The target is dihydroneopterin aldolase from Verrucomicrobium.

Target sequence: MIMIHPDQIQIVGLDLPVRIGVPEEERENWQVLSADITMEMARGFDTMTDELSCTLDYSVAANQARDLAAGRPRLLLETLAAELVAYFLEDDRVDCVEVTLRKRILPGTNHVAVKMRRSKRVA

Starting nanobody, numbered sequentially along the chain: QVQLVETGGGLVQAGGSLRLSCAASGSTSSLKSMGWFRQAPGKEREFVATIGLRFDLTYYADSVKGRFTISRDNGKNMVYLQMHSLKPEDTAIYYCAAAGRLATKRESEYDYWGQGTQVTVSS

Computed backbone of the complex, before any changes:
């Protein structure tokens, strides 16, 4: 039996201006997270015509992710990840969303990250 | 099926303000975004603004940024377009549109359309 993996659109290394953290001082100042957003498309690339109407507008998607992230303070990276996943999963062109958020906060590491994946597909 | 009805169009002097409303009825739980397009006489229909119905993320055409605000009423399936600093070039039929996806500037992303309301801006 051949397993076919859905085609993906990826936004990699997106800068997200945020006010985030459990200590109140962290939420009073802007930080920049690095995000990866992977979307598994409901329709294979080989079934599309060469028309903008067949796919997502990547620049709009990136801008809206920034607007969601910047729109309010949050305590947890997990909360923002869940909201970004829920946002992109609303689109009927998208079957699965995976978000990674990276924050530089600890000595001796490049970053701390959270990753969340959710799919509309069942079985 | 979804039905969209626009109201609030009319005649206004340049520099004035006007608020358009769009009421959605029918199978509205499937909707993920609603927006406004406009068509001036002899021109193609063009994008004005859109709002996502879960997170209220907005996107505007450059020609209306800072002058128009799109918003919605959570309890009534209503979307509004508040227009300020109106110019004669804003004269058009304004159409409400809705989609089951995160539709923004591309007309082809929208599944449902209203009949339009006339806005006329006189010098």
């Amino acid at each position: 039996m051949i397993m076919i993996h859905p085609d993906q659109i990826q936004i990699v290394g997106l800068d997200l201006p945020v006010r985030i953290g459990v200590p109140e001082e962290e939420r009073e100042n802007w930080q920049v997270l690095s995000a990866d957003i992977t979307m598994e498309m409901a329709r294979g690339f080989d079934t599309m015509t060469d028309e903008l109407s067949c796919t997502l507008d990547y620049s709009v998607a990136a801008n809206q992710a920034r607007d969601l992230a910047a729109g309010r303070p949050r305590l947890l990276l997990e909360t923002l990840a869940a909201e970004l996943v829920a946002y992109f999963l609303e689109d009927d062109r998208v079957d699965c969303v995976e978000v990674t958020l990276r924050k530089r906060i600890l000595p001796g590491t490049n970053h701390v990250a959270v990753k969340m994946r959710r799919s509309k597909r069942v079985a | 099926q979804v039905q969209l009805v626009e109201t609030g169009g009319g005649l206004v002097q340049a520099g004035g303000s006007l608020r358009l409303s769009c009421a959605a009825s029918g199978s509205t739980s499937s909707l993920k975004s609603m927006g406004w397009f406009r068509q001036a006489p002899g021109k193609e229909r063009e994008f004005v603004a859109t709002i996502g119905l879960r997170f209220d993320l907005t996107y505007y055409a450059d020609s209306v940024k800072g002058r128009f605000t799109i918003s919605r009423d959570n309890g009534k399936n209503m979307v509004y377009l508040q227009m300020h600093s109106l110019k004669p070039e804003d004269t058009a039929i304004y159409y409400c549109a809705a989609a089951g996806r995160l539709a923004t500037k591309r007309e082809s992303e929208y599944d449902y359309w209203g009949q339009g309301t006339q806005v006329t801006v006189s010098s």

All structures and binding outcomes here are computed predictions, and none has been confirmed by measurement.

The first trial puts glutamine in place of the binder's Arg54 and leucine in place of both Tyr59 and Arg101. In the starting design, which serves as the parent, Arg54 in CDR2 forms a salt bridge with the target's Glu90, and Tyr59 rests on the target's Val60. Arg101 in CDR3 lies along the target loop from Asp91 to Arg93, pairing with Asp92. With these changes in place, the target is predicted to be engaged far worse than by the parent. No reliable bound structure emerges. Removing positive charges that face acidic residues is a plausible cause, although the changes cannot be judged separately.

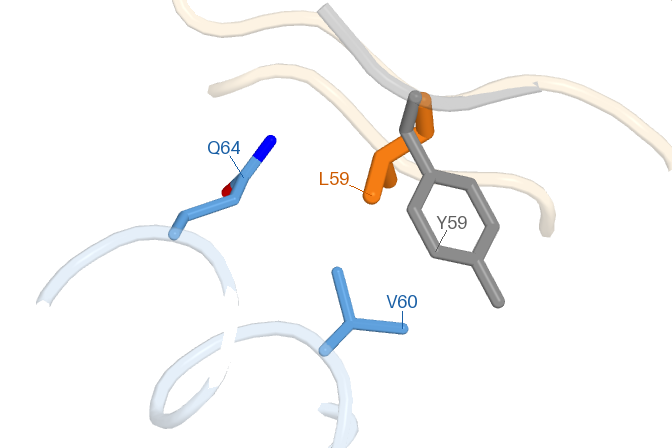
Leucine in place of Tyr59, overlaid on the parent's pose near the target's Val60 and Gln64, with the old side chain gray, the new one orange and target residues blue. Dashes in these pictures mark polar contacts in a single prediction; the text counts only contacts that most of the models share.

The second trial has serine in place of both Arg54 and Arg106, and arginine in place of Thr104. Arg54 pairs with the target's Glu90, while Thr104 in CDR3 touches Val60. Arg106 hydrogen-bonds to the target backbone at Leu52 and Thr55 and lies against Asp57, close to the like charge of Arg93. For this binder, the combination greatly hinders predicted binding. The model finds no dependable placement. Lost polar contacts could be responsible, as could a long, charged side chain beside the nonpolar Val60.

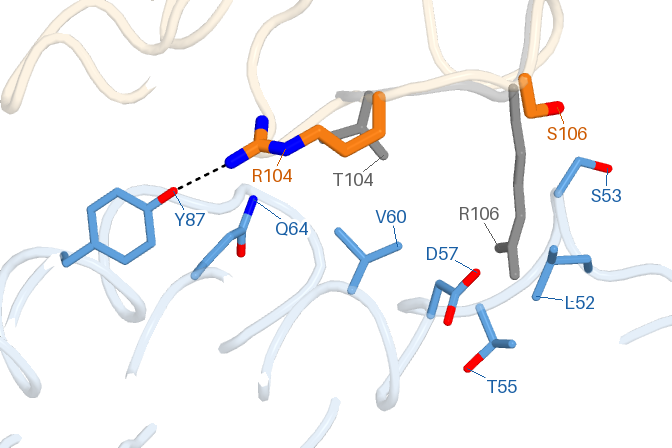
Serine in place of Arg106 and arginine in place of Thr104, with target residues including Leu52, Thr55, Asp57 and Val60.

The third trial stays within CDR3, with valine in place of Leu102, isoleucine in place of Thr104 and tryptophan in place of Arg106. Leu102 sits against the target's Tyr87 and Asp91 and makes a backbone hydrogen bond to the latter. Thr104 meets Val60, and Arg106 reaches Leu52, Thr55 and Asp57. This variant is expected to bind the target far worse, and its position remains unresolved. Valine may be too short to reach Tyr87, or the larger residues may crowd the loop.

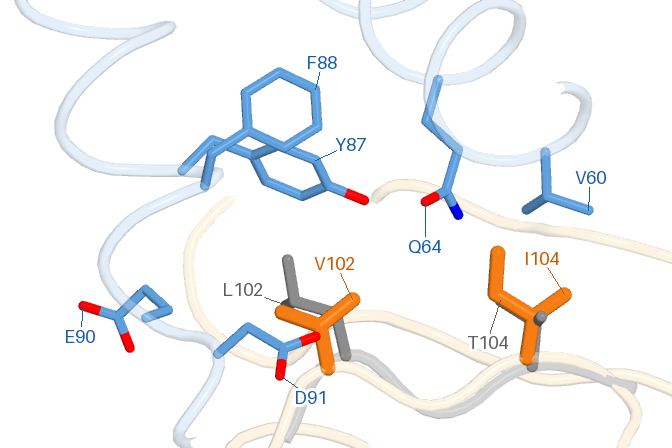
Valine in place of Leu102 and isoleucine in place of Thr104, overlaid on the parent's pose near the target's Val60, Tyr87 and Asp91.

The fourth trial places asparagine in place of Gly52, a CDR2 residue with no lasting contact with the target. The predicted change in binding is an increase, and this variant becomes the parent. Asn52 lies against Tyr87, a helical residue of the target already touched by the binder's Phe55, Leu57 and Leu102. Elsewhere, Phe55 reaches the target's Glu90, Leu102 reaches Phe88, and the backbone of the binder's Gly100 hydrogen-bonds to that of Asp92. The new side chain probably fills a gap beside the tyrosine ring and helps both loops settle.

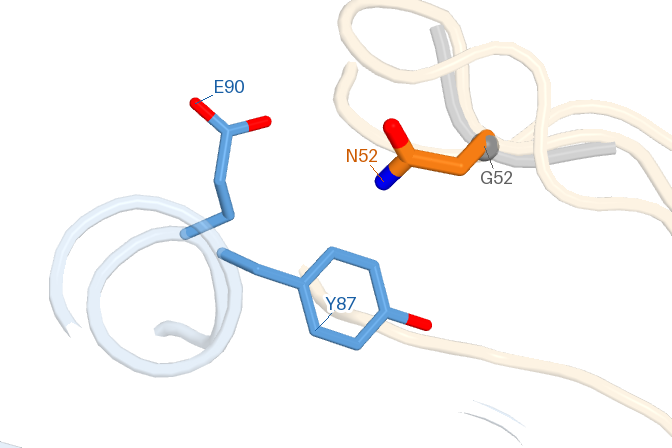
Asparagine in place of Gly52, with the target's Tyr87 and Glu90.

The fifth trial has glutamine in place of Asn52, lengthening the side chain that meets the target's Tyr87. In the modelled complex, the change is about neutral for affinity, and asparagine is retained. Gln52 still touches Tyr87, and the binder's Tyr59 gains contact with Gln64 and a hydrogen bond to Asp67. However, Phe55 loses the target's Ala86 and Glu90, and Arg106 no longer rests on Asp57. The longer amide seems to trade some contacts for others.

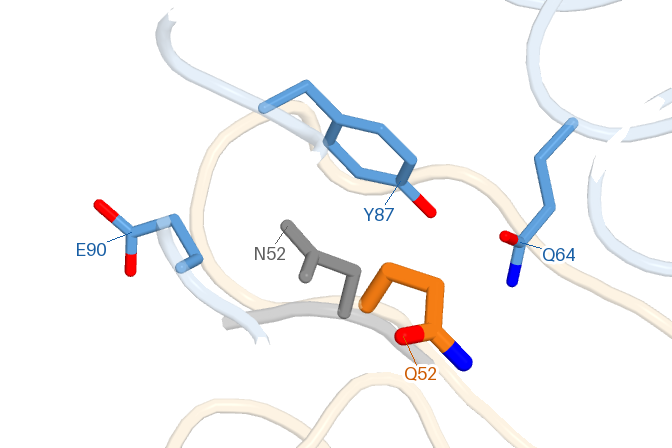
Glutamine in place of Asn52, with the target's Gln64, Tyr87 and Glu90.

The sixth trial puts phenylalanine in place of Tyr59, which in this parent only grazes the target's Val60 and Gln64. With phenylalanine in place, the target is predicted to be engaged about as well as before, and the parent stands. The ring brushes the same residues just as lightly, suggesting that the hydroxyl contributes little.

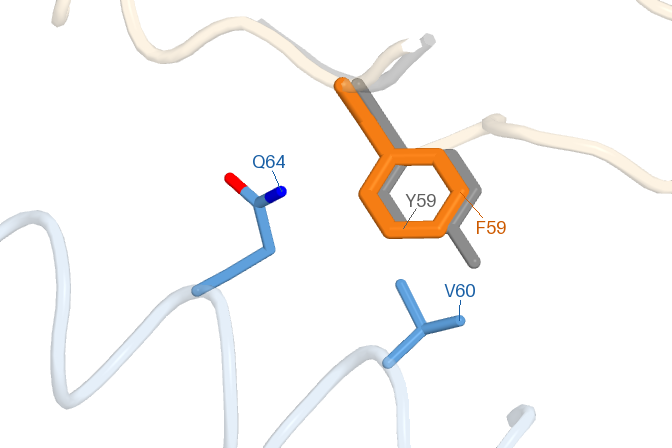
Phenylalanine in place of Tyr59, with the target's Val60 and Gln64.

The seventh trial combines valine in place of Phe55 with phenylalanine in place of Tyr59. Phe55 in CDR2 covers a helical patch of the target formed by Leu68, Glu83, Ala86, Tyr87 and Glu90, whereas Tyr59 skims Val60 and Gln64. For this binder, the pair severely hinders computed binding, and no convincing complex results. Since Phe59 alone is neutral on the same parent, the loss points to Val55. A small, branched side chain probably cannot cover the surface that the aromatic ring spans.

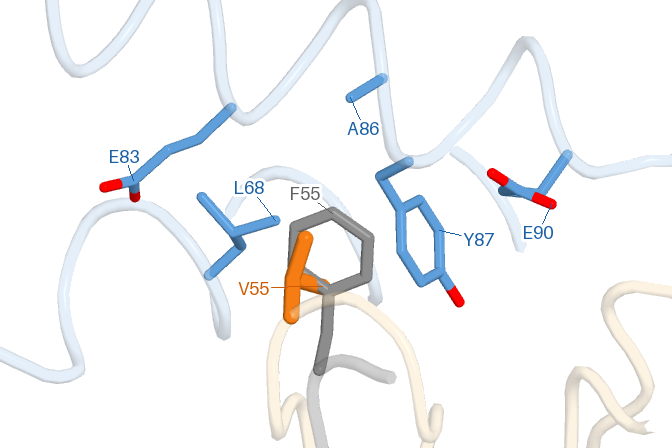
Valine in place of Phe55, with the target's Leu68, Glu83, Ala86, Tyr87 and Glu90.

The eighth trial has proline in place of Arg101 and methionine in place of Glu109. These CDR3 residues meet the same target loop with opposite charges, Arg101 pairing with Asp92 and Glu109 with Arg93. The variant is predicted to bind far worse and has no well-defined pose. Neither replacement can form a salt bridge, and proline also restricts the backbone beside Leu102. Either effect could explain the result.

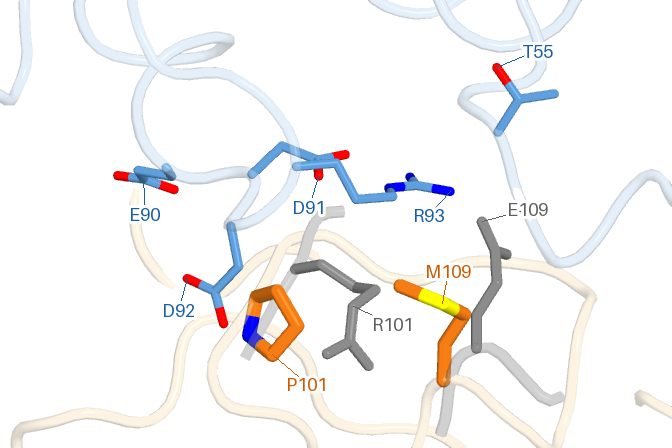
Proline in place of Arg101 and methionine in place of Glu109, with target residues including Asp91, Asp92 and Arg93.

The ninth trial puts arginine in place of Leu57, which nestles in CDR2 among the target's Gln64, Asp67, Leu68 and Tyr87. The computed change in binding is a large decrease, with no trustworthy placement of the binder. Asp67 might look like a partner for arginine, but Leu68 and the ring of Tyr87 give the site a nonpolar character. A long, charged side chain is probably costly to bury there.

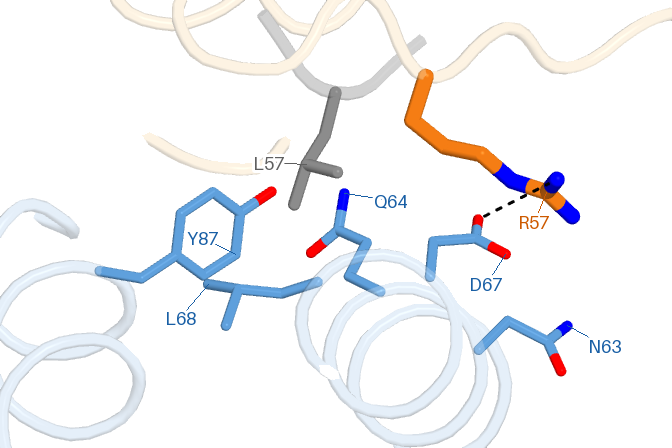
Arginine in place of Leu57, with target residues including Gln64, Asp67, Leu68 and Tyr87.

The tenth trial joins phenylalanine in place of Tyr59 with serine in place of Arg106. Tyr59 lightly touches the target's Val60 and Gln64. Arg106 bonds to the backbone of Leu52 and Thr55 and, in this parent, forms a salt bridge with Asp57, while remaining near Arg93. In the modelled complex, the pair enhances affinity, and both changes pass into the new parent.

Ser106 makes no persistent contact, but Phe59 now sits firmly on Val60 and Gln64. The binder's Lys105 also reaches Val60, and Leu102 gains contact and a backbone hydrogen bond with Glu90, from which Arg54 and Phe55 withdraw. Because Phe59 alone is neutral, Ser106 appears to make the difference, at least in its company. Removing the arginine may relieve repulsion from Arg93 and let CDR3 reseat. This also suggests that the loss in the second trial owes more to the other changes made there.

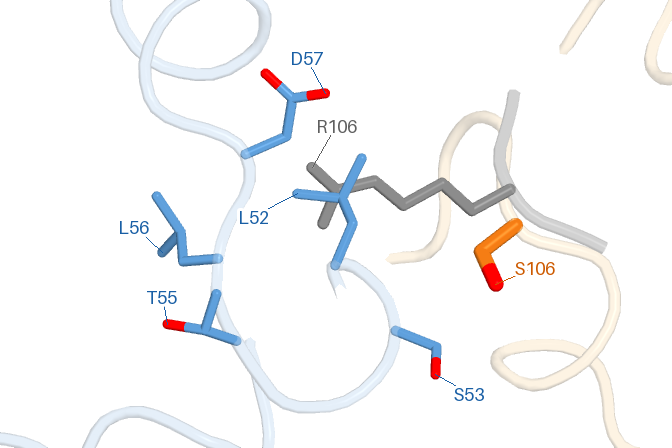
Serine in place of Arg106, with target residues including Leu52, Thr55 and Asp57.

The eleventh trial has threonine in place of both Phe55 and Leu57, and aspartate in place of Ser108. Phe55 covers the target's Leu68, Glu83, Ala86 and Tyr87, and Leu57 shares Leu68 and Tyr87 while also meeting Gln64 and Asp67. Ser108 in CDR3 only brushes Ser53. With these changes in place, the target is expected to be engaged far worse than by the parent. No clear pose is found. Shrinking the hydrophobic pair to small polar residues is the likeliest cause, though a contribution from Asp108 cannot be excluded.

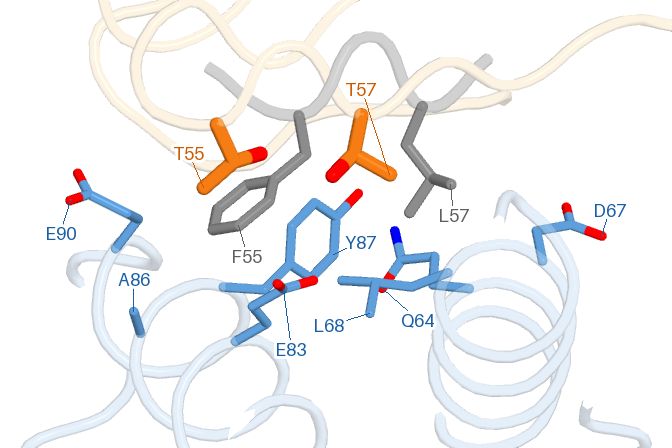
Threonine in place of Phe55 and Leu57, with target residues including Leu68, Ala86 and Tyr87.

The twelfth trial puts methionine in place of both Leu57 and Leu102, and lysine in place of Arg101. The leucines both touch the target's Tyr87, with Leu57 also against Leu68 and Leu102 against Glu90 and Asp91. Arg101 pairs with Asp92. For this binder, the set strongly hinders predicted binding and leaves the complex undefined. Each change preserves charge or hydrophobicity, so side-chain shape may matter at one or more of these positions.

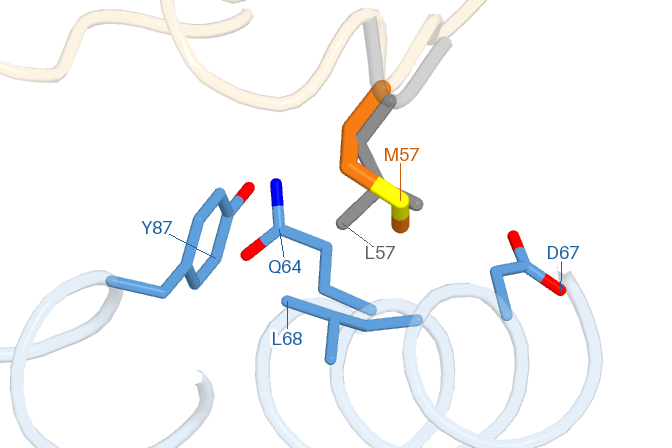
Methionine in place of Leu57, with the target's Gln64, Asp67, Leu68 and Tyr87.

The thirteenth trial has isoleucine in place of Lys105, proline in place of Glu107 and alanine in place of Asp111, all in CDR3. Lys105 forms a salt bridge with the target's Asp57 and touches Val60, while the other two have no regular contact. This variant is predicted to bind better and becomes the parent. Ile105 keeps the Val60 contact without the salt bridge, and Pro107 and Ala111 remain clear of the target. Arg101 adds a salt bridge with Asp91, although it also comes near Arg93. Isoleucine may suit the valine, proline may stiffen the loop, and shedding acidic residues may ease the approach to an acidic surface. The trial does not separate these effects.

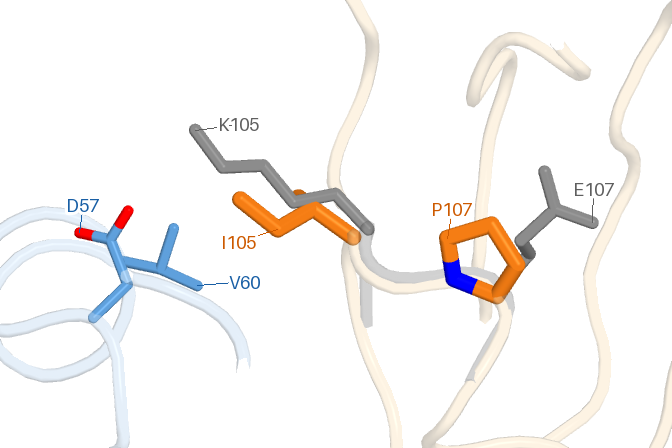
Isoleucine in place of Lys105 and proline in place of Glu107, with the target's Asp57 and Val60.

The fourteenth trial puts leucine in place of Asn52, which by now both touches the target's Tyr87 and hydrogen-bonds to Glu90. The predicted change in binding is a large decrease, and the binder cannot be placed with confidence. Leucine is close to asparagine in size but offers no hydrogen bond to the nearby carboxylate. Given that glutamine is tolerated in an earlier parent, the position seems to want a polar group as well as something to fill the space.

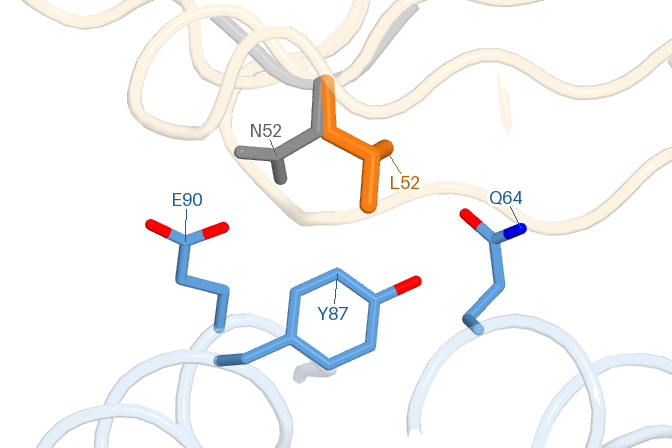
Leucine in place of Asn52, overlaid on the parent's pose near the target's Gln64, Tyr87 and Glu90.

The fifteenth trial has tyrosine in place of each of Leu57, Phe59 and Leu102. Leu57 meets the target's Asp67, Leu68 and Tyr87, Phe59 lies along Val60, Asn63 and Gln64, and Leu102 touches Tyr87, Glu90 and Asp91. In the computed complex, the set sharply reduces affinity, and no reliable arrangement appears. Earlier parents accommodate Tyr59, so crowding around the target's Tyr87 by one or both of the other rings is the more likely cause.

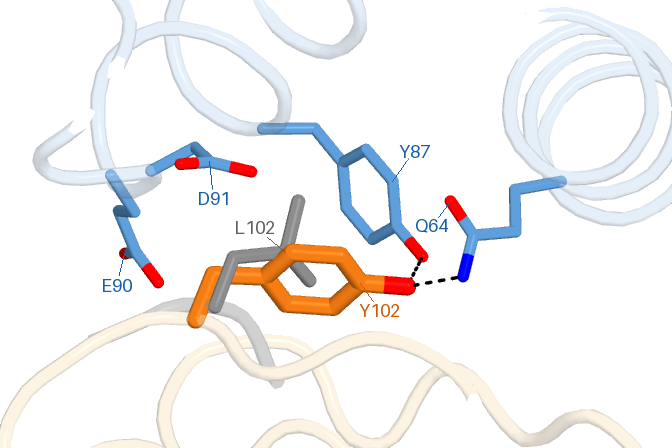
Tyrosine in place of Leu102, with the target's Gln64, Tyr87, Glu90 and Asp91.

The sixteenth trial puts tryptophan in place of Arg101, which forms salt bridges with the target's Asp91 and Asp92 near Arg93. With tryptophan in place, the target is predicted to be engaged far worse than by the parent. The pose is again uncertain. A bulky, neutral ring cannot pair with the aspartates, and that loss apparently outweighs any relief of repulsion from Arg93. This fits the earlier variants lacking Arg101, although the one with lysine hints that charge alone may not suffice.

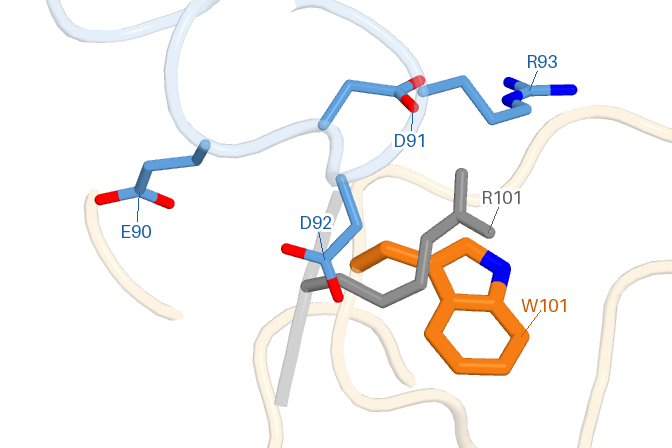
Tryptophan in place of Arg101, with the target's Glu90, Asp91, Asp92 and Arg93.

The seventeenth trial has arginine in place of Lys32, alanine in place of Leu102 and lysine in place of Thr104. Lys32 in CDR1 rests on the target's Glu90, and Thr104 on Val60. Leu102 touches Tyr87, Glu90 and Asp91, with a backbone hydrogen bond to Glu90. For this binder, the combination greatly hinders predicted binding. Arg32 gains a salt bridge with Glu90, but Ala102 keeps only a packing contact with that residue, and Lys104 merely grazes Val60, Gln64 and Tyr87. Asn52 also loses Tyr87, Phe59 loses Asn63, and Arg101 loses its bridge to Asp91. The new ion pair seems unable to offset looser packing across the interface.

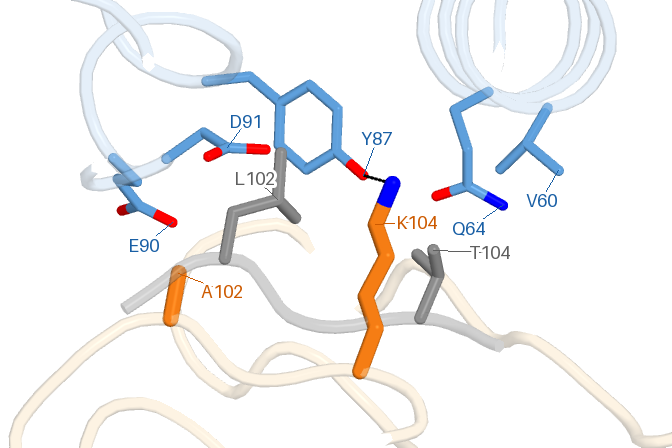
Alanine in place of Leu102 and lysine in place of Thr104, with target residues including Val60, Tyr87 and Glu90.

The best design overall comes from the thirteenth trial and carries Asn52, Phe59, Ile105, Ser106, Pro107 and Ala111. It is predicted to bind far better than the starting nanobody, and its interface is modelled with confidence.

Final sequence: QVQLVETGGGLVQAGGSLRLSCAASGSTSSLKSMGWFRQAPGKEREFVATINLRFDLTFYADSVKGRFTISRDNGKNMVYLQMHSLKPEDTAIYYCAAAGRLATISPSEYAYWGQGTQVTVSS

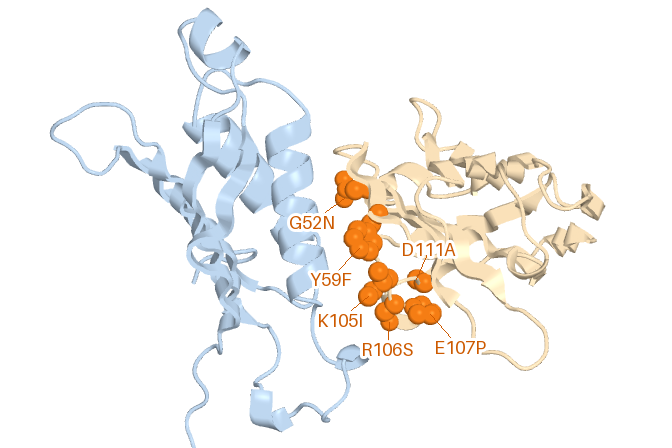
The whole final complex, with the target pale blue, the binder pale orange and the side chains that differ from the start as orange spheres.

The predictions favor a binder that closely covers the helical surface around the target's Tyr87 and Leu68. That calls for an aromatic ring at binder position 55, leucine at 57 and a small amide at 52, where it can touch Tyr87 and bond to Glu90. Leucine also appears to suit position 102, though it is only ever replaced alongside other changes. Beside this core, the target's Val60 is met by the binder's uncharged Phe59, Thr104 and Ile105. At the target's charged loop, the predictions favor Arg101 facing Asp91 and Asp92, with Glu109 retained opposite Arg93.

They disfavor a small side chain at binder position 55, arginine at 57, leucine at 52 and loss of the arginine at 101. Less certainly, they argue against long basic residues at 104. Not every salt bridge needs preserving: those to the target's Asp57, and that from Arg54 to Glu90, disappear as predicted binding improves, and a small serine is preferred to arginine at 106 when Phe59 is present.